The target is a MarR-family DNA-binding transcriptional regulator from Alphaproteobacteria, possibly a single domain of it. Its site is a largely nonpolar surface formed by helices from both ends of the chain and their adjoining loops.

Target sequence: MRPFGLTNGQLSLMMALNRSEPPAIGRLAPFLGMDPSTLTAAVKPLSRRGLLVVEPDPDDGRSRLLRITPEGVSLLREAAEAWREAHAELDSALPAGLPAELRDGLALLADLP

Starting binder, a 63-residue minibinder: MSKRIIKILKHYAFNMMFEGWEIAAEYGDEEAEEKGQKLFKLGNKAKNRLEALEEKVEKEEQQ

Co-folded model of the target and the binder:
């Protein structure tokens, strides 16, 4: 669903920026499991839309920090609301007990070597 | 099988990511931020693995 003009990857990136300290791009790519060049390409349209800014790291001039803007946070809140409604519809459409089993299975999937 | 099942699983993985984000954003303290980021990371890793599986299934269907 793309009513906000964002891909799932762009949403994931923006969610990862909601931190007390803005992360460096070099740390964010492995956190997201993304190739660094793919991450850099995803950042550009978000920056052009004013949803995040790229700043030099004051402690390391070669490093760049990503900061989500107030506009970016507002868009994420709207997206979360829409997602919550879609998720509730899916939950109610599945057989009783299956949603809990799916969540357990995803935790196992994430822990596989 | 299973493009539909994979899509359902990806939906649940992405929901874990949103839940983690909301925990970190809603409570605003360091412990909530850490807990929310752990849940986000778990969902994101599952999502990435499901995307790889989805890609493999699509290649097999084309052959």
């Amino acid at each position: 669903m793309r009513p906000f003009g964002l891909t799932n990857g762009q949403l994931s990136l923006m969610m990862a920026l909601n931190r007390s300290e803005p992360p460096a791009i070099g740390r964010l790519a492995p956190f997201l499991g993304m190739d660094p060049s793919t991450l850099t390409a995803a950042v550009k349209p978000l920056s052009r839309r004013g949803l995040l800014v790229v700043e030099p790291d004051p402690d390391d001039g070669r490093s760049r920090l990503l900061r989500i803007t107030p506009e970016g946070v507002s868009l994420l809140r709207e997206a979360a609301e829409a997602w919550r409604e879609a998720h509730a519809e899916l939950d109610s459409a599945l057989p009783a007990g299956l949603p809990a089993e799916l969540r357990d299975g995803l935790a196992l999937l994430a822990d596989l070597p | 099988m299973s493009k539909r099942i994979i899509k359902i699983l990806k939906h649940y993985a992405f929901n874990m990511m949103f839940e983690g984000w909301e925990i970190a954003a809603e409570y605003g303290d360091e412990e909530a931020e850490e807990k929310g980021q752990k849940l986000f990371k778990l969902g994101n890793k599952a999502k990435n693995r499901l995307e790889a599986l989805e890609e493999k299934v699509e290649k097999e269907e084309q052959q």

All structures and effects here are computed, not measured, and come from comparing predicted interfaces. Each step alters the parent sequence, the best binder so far.

Step 1 makes Q37K and L50M in binder helix 2, and predicted binding is essentially unchanged. The flexible methionine reaches target L106 as well as L109, while the lysine only grazes target N18. Binder E33 and R49 each lose a hydrogen bond, which may offset the gain.

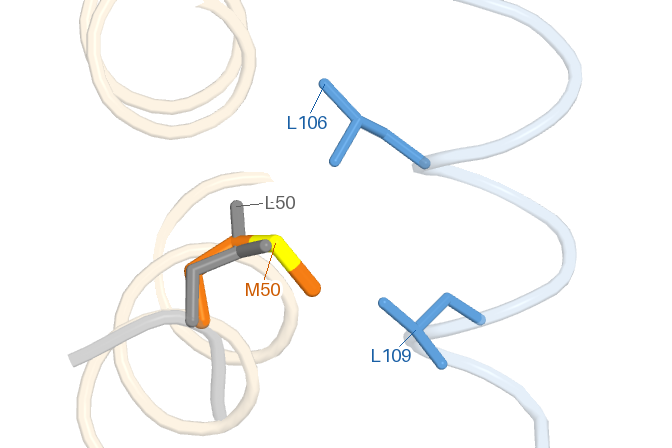
L50M beside target L106 and L109, with the old side chain gray, the new one orange and target residues blue. Each close-up shows one of several predicted models, with close polar atoms joined by dashes; only those that persist from model to model count as bonds in the text.

Step 2 combines H11L, N15H, F18Y and K45M, and the calculation shows no clear preference. Positions 11 and 15 both lose hydrogen bonds to target H87, and position 45 loses one to target A110. The tyrosine gives up target M15, A79 and A80, but keeps W83 and bonds to the R84 backbone, perhaps in compensation.

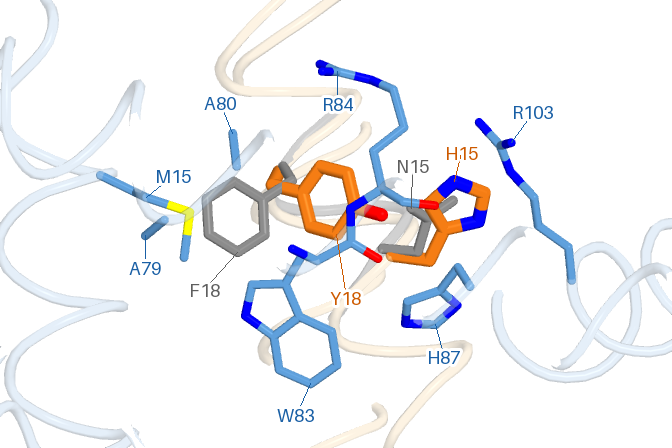
F18Y and N15H near target M15, W83, R84 and H87.

Step 3 introduces A13M, F14T and W21L, which are strongly disfavored by the calculation. Two helix 1 aromatics that flanked target M15 are gone, and a longer side chain replaces the alanine near target L106. The binder cannot be placed reliably, so the cause stays uncertain.

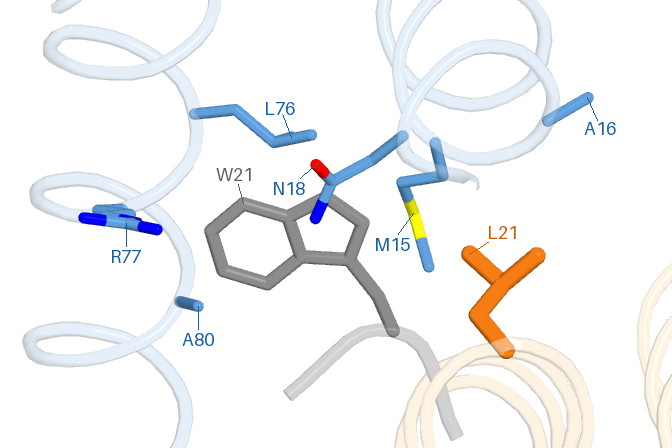
W21L with target M15, N18, L76, R77 and A80.

Step 4, with F14D, A24K, A25W and K41D, performs about like the parent sequence in silico. Aspartate keeps only target W83 from the pocket that phenylalanine filled. New contacts may make up for this: the tryptophan lies against target N18, R19, I68 and V73, and binder K24 bonds to the target M15 backbone.

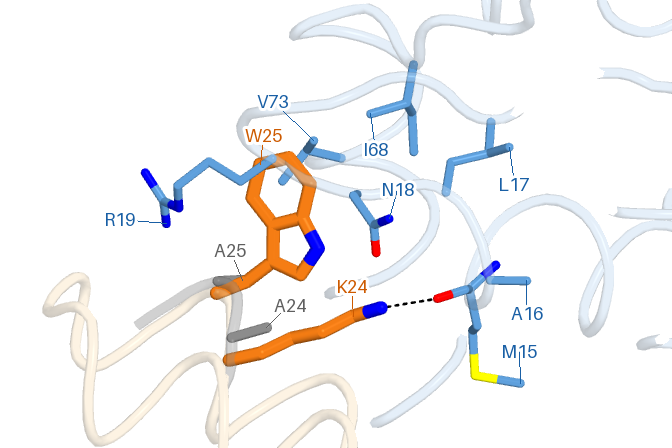
A25W and A24K near target M15, N18, R19, I68 and V73.

Step 5 brings I8R, F14Y, E33P and K41M, and predicted binding is weaker. Arginine puts a charge near target L90 and L102, and proline cannot reproduce the glutamate's hydrogen bonds to target S20. Without a dependable model of the complex, these remain only possible causes.

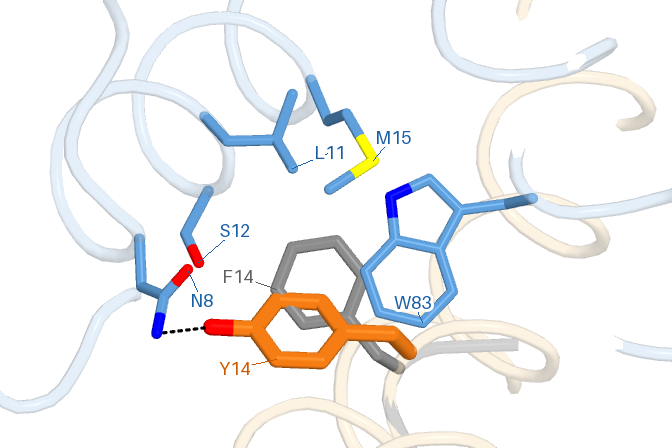
F14Y among target N8, L11, M15 and W83.

Step 6 pairs Y12F with E33R, leaving predicted binding about level. Phenylalanine loses the hydrogen bond to target D91 but stays among L90, L94, P99 and L102. Arginine abandons the contacts with target R19 and S20. Those polar links appear dispensable in this setting.

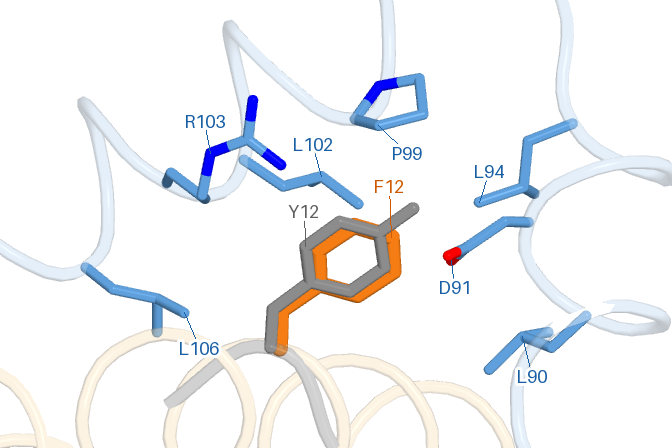
Y12F with target L90, D91, L94, P99 and L102.

Step 7 tests H11Y, N15Q, E22R and A46E, and the calculation is indifferent. Hydrogen bonds to target H87 disappear, a salt bridge to target R84 becomes a pairing of like charges, and position 46 leaves target L106. Binder I8 and F18 add nonpolar contacts, but these do not obviously explain the tolerance.

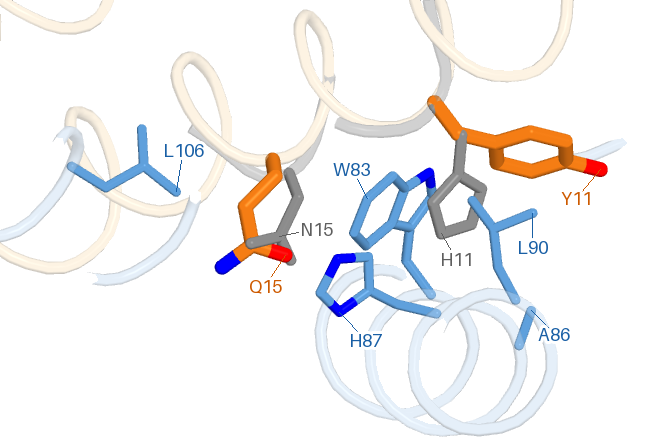
H11Y and N15Q near target W83, H87 and L90.

Step 8 makes H11Y, F18Y and L42F, with no appreciable shift in predicted binding. Binder Y11 keeps the histidine's neighbors and bonds to the backbone of target A86 and H87. Binder Y18 stays against target M15, A80 and W83, and the new phenylalanine meets target A110. The aromatic swaps largely preserve the existing fit.

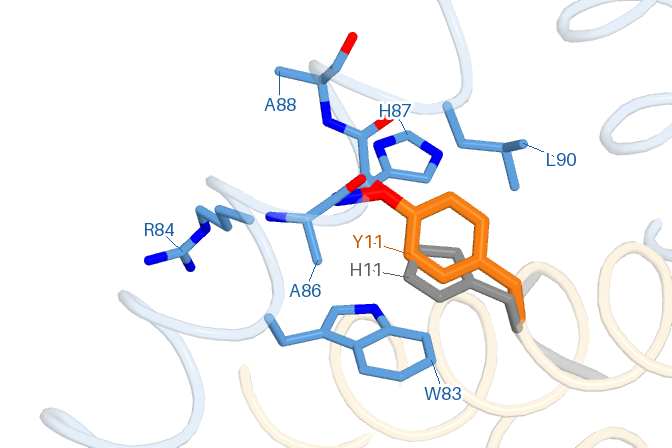
H11Y beside target W83, A86, H87 and L90.

Step 9 applies W21S and A25G, which are favored by the calculation and carried forward. The tryptophan's contacts with target L76, R77 and A80 vanish, but serine hydrogen-bonds to target N18 and the M15 backbone. Binder F18 also gains target L11. Smaller residues may let this end of helix 1 settle closer, though the two changes are not tested separately.

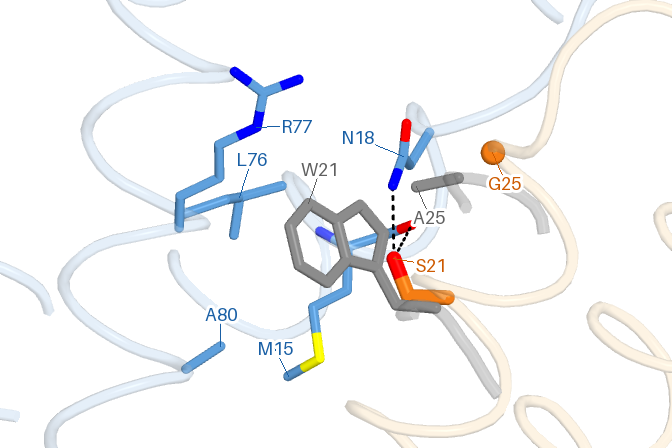
W21S and A25G near target M15, N18, L76 and A80.

Step 10, comprising Q37F, F40H, K41E and A46L, underperforms badly in silico. The phenylalanine at 37 gains target R19 and F31. The histidine at 40 bonds to target S12 but loses L32, and binder K45 lets go of target A110. A polar ring plausibly suits the greasy patch of target M15, A16, F31 and L32 poorly.

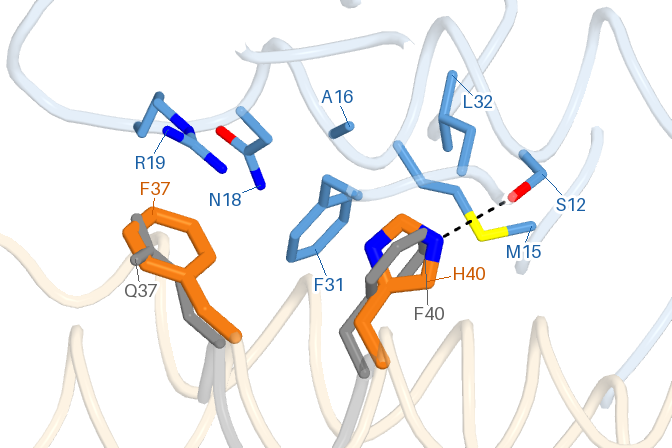
F40H and Q37F near target S12, M15, R19, F31 and L32.

Step 11 introduces Y12H, E19D, E33T and K41R, and predicted binding weakens. Histidine retains only target P99 and L102 from the tyrosine's broad pocket, and threonine loses the bonds to target S20. The aspartate forms salt bridges with both target R84 and R103, yet the set still falls short. Since step 6 tolerates losing the S20 bonds, the underfilled pocket is the likelier cause.

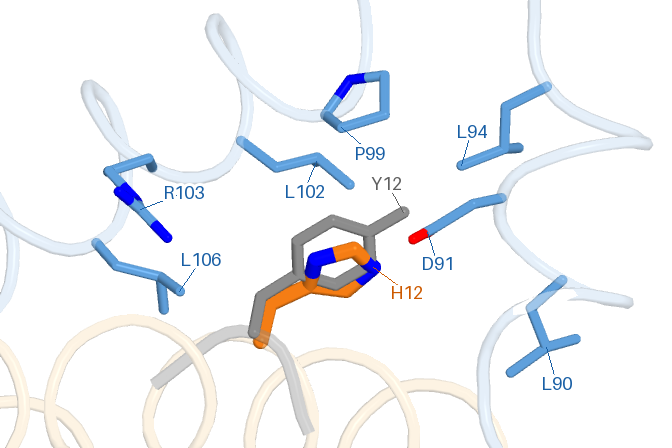
Y12H with target L90, L94, P99 and L102.

Step 12 combines Y12F, M16Q and Q37L; it outperforms the parent sequence in silico and replaces it. Phenylalanine gives up the target D91 bond, keeps the nonpolar pocket and adds R103. Leucine rests against target R19, while glutamine withdraws from target L106. Y12F was part of a neutral pair in step 6, so the gain cannot be assigned to it alone.

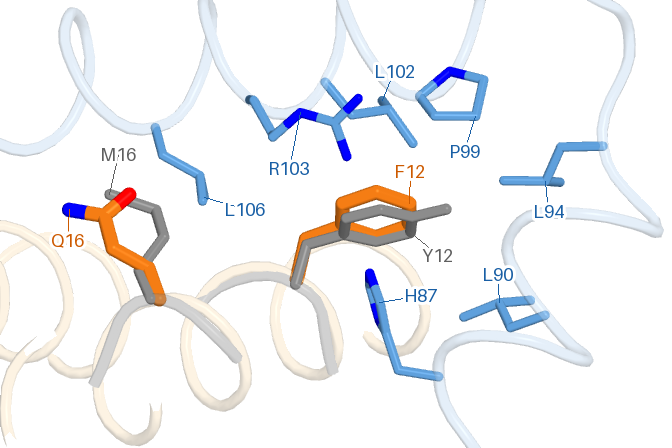
Y12F and M16Q near target L90, L102, R103 and L106.

Step 13 makes F14M, K41H, L42M and R49K. Predicted binding is stronger, and all four enter the parent sequence. Binder M14 keeps target N8, M15 and W83, and binder M42 shifts from target A110 to A107. Histidine adds a hydrogen bond to the target F31 backbone, one possible source of the gain. Lysine preserves the arginine's bonds to the backbone of target L109, A110 and L112, where carbonyls can accept a cationic donor.

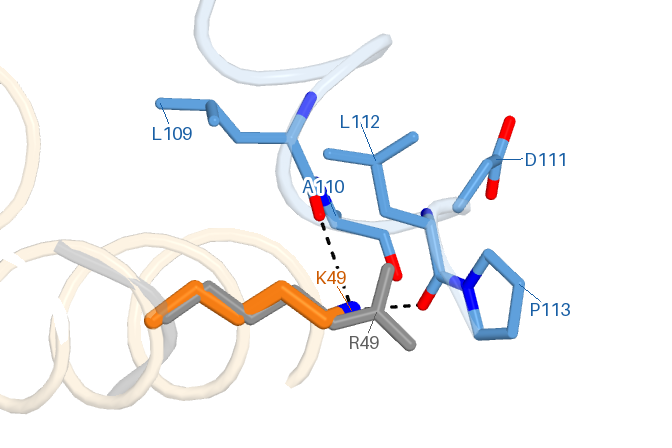
R49K beside target L109, A110 and L112.

Step 14 tries N15Y, G25A and L37R, and the calculation disfavors them. Tyrosine adds target R84, but alanine loses the glycine's backbone hydrogen bond with target N18. The arginine sits near target R19, where repulsion may outweigh the added contact.

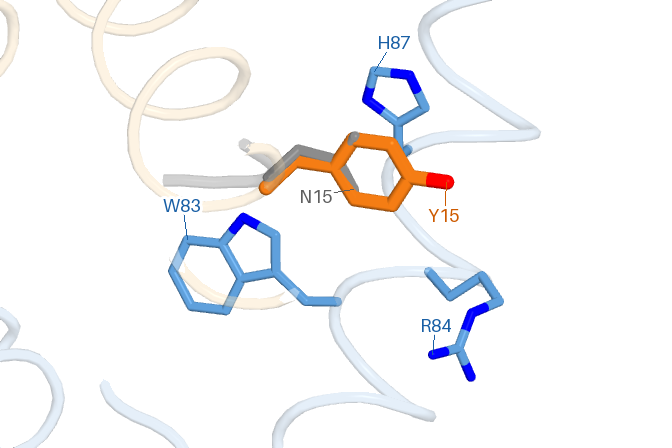
N15Y with target W83, R84 and H87.

Step 15, with H11M, F18V, M42K and K47L, underperforms in silico. Methionine loses target A86 and H87, and the short valine no longer reaches target L11 or A79. Thinner packing around target W83 may cost more than the new salt bridge from binder K42 to target D111 returns.

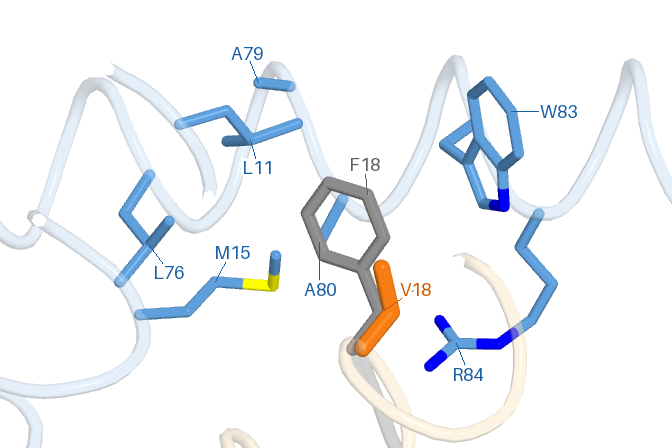
F18V among target L11, M15, A79, A80 and W83.

Step 16 makes I8A and F40T, and predicted binding is much weaker. Alanine loses target L94 and only brushes L90. Threonine keeps target M15 but leaves A16, F31 and L32. Both changes strip nonpolar cover, and either could drive the decline.

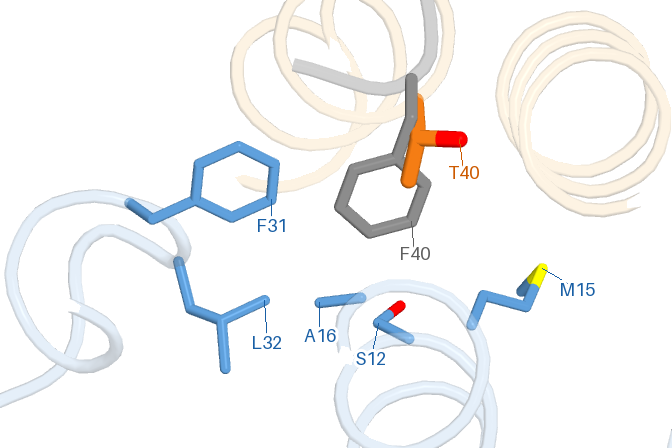
F40T with target M15, A16, F31 and L32.

Step 17 introduces H11L, A24G, M42I and K47R, a set heavily disfavored by the calculation. Leucine loses target A86 and H87, and binder I8 slips off target L90 and L94, although the arginine bonds to target S12. H11L was tolerated in step 2, so context or the accompanying changes probably matter; the contacts do not fully explain the size of the drop.

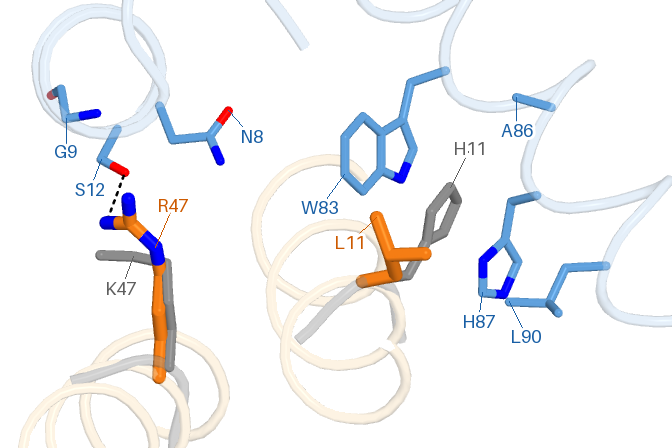
H11L and K47R near target S12, W83, H87 and L90.

The best design is the parent sequence from step 13, which far outperforms the start in silico and has a confidently predicted interface. It carries Y12F, F14M, M16Q, W21S, A25G, Q37L, K41H, L42M and R49K.

Final sequence: MSKRIIKILKHFAMNQMFEGSEIAGEYGDEEAEEKGLKLFHMGNKAKNKLEALEEKVEKEEQQ

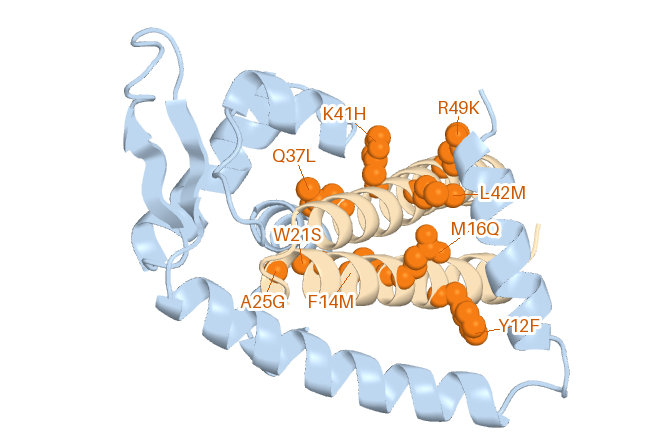
The final complex, with the target pale blue, the binder pale orange and side chains that differ from the start as orange spheres.

For this target, the predictions favor broad nonpolar coverage edged by hydrogen bonds, though all the evidence comes from grouped changes. On binder helix 1, they favor isoleucine at 8 and a six-membered aromatic ring at 12, over target L90 and L94. An aromatic at 18 and methionine at 14 suit target M15 and W83, while histidine at 11, or tyrosine in earlier parents, fits beside target H87. Serine at 21 with glycine at 25 is preferred near target N18.

On helix 2, the predictions favor phenylalanine at 40 against target M15, A16, F31 and L32, leucine at 37 and histidine at 41. Lysine or arginine at 49 holds the backbone near the target's C-terminus. They argue against smaller or more polar residues at 8 and 40, histidine at 12, valine at 18 and arginine at 37, and against trading nonpolar packing for an extra salt bridge.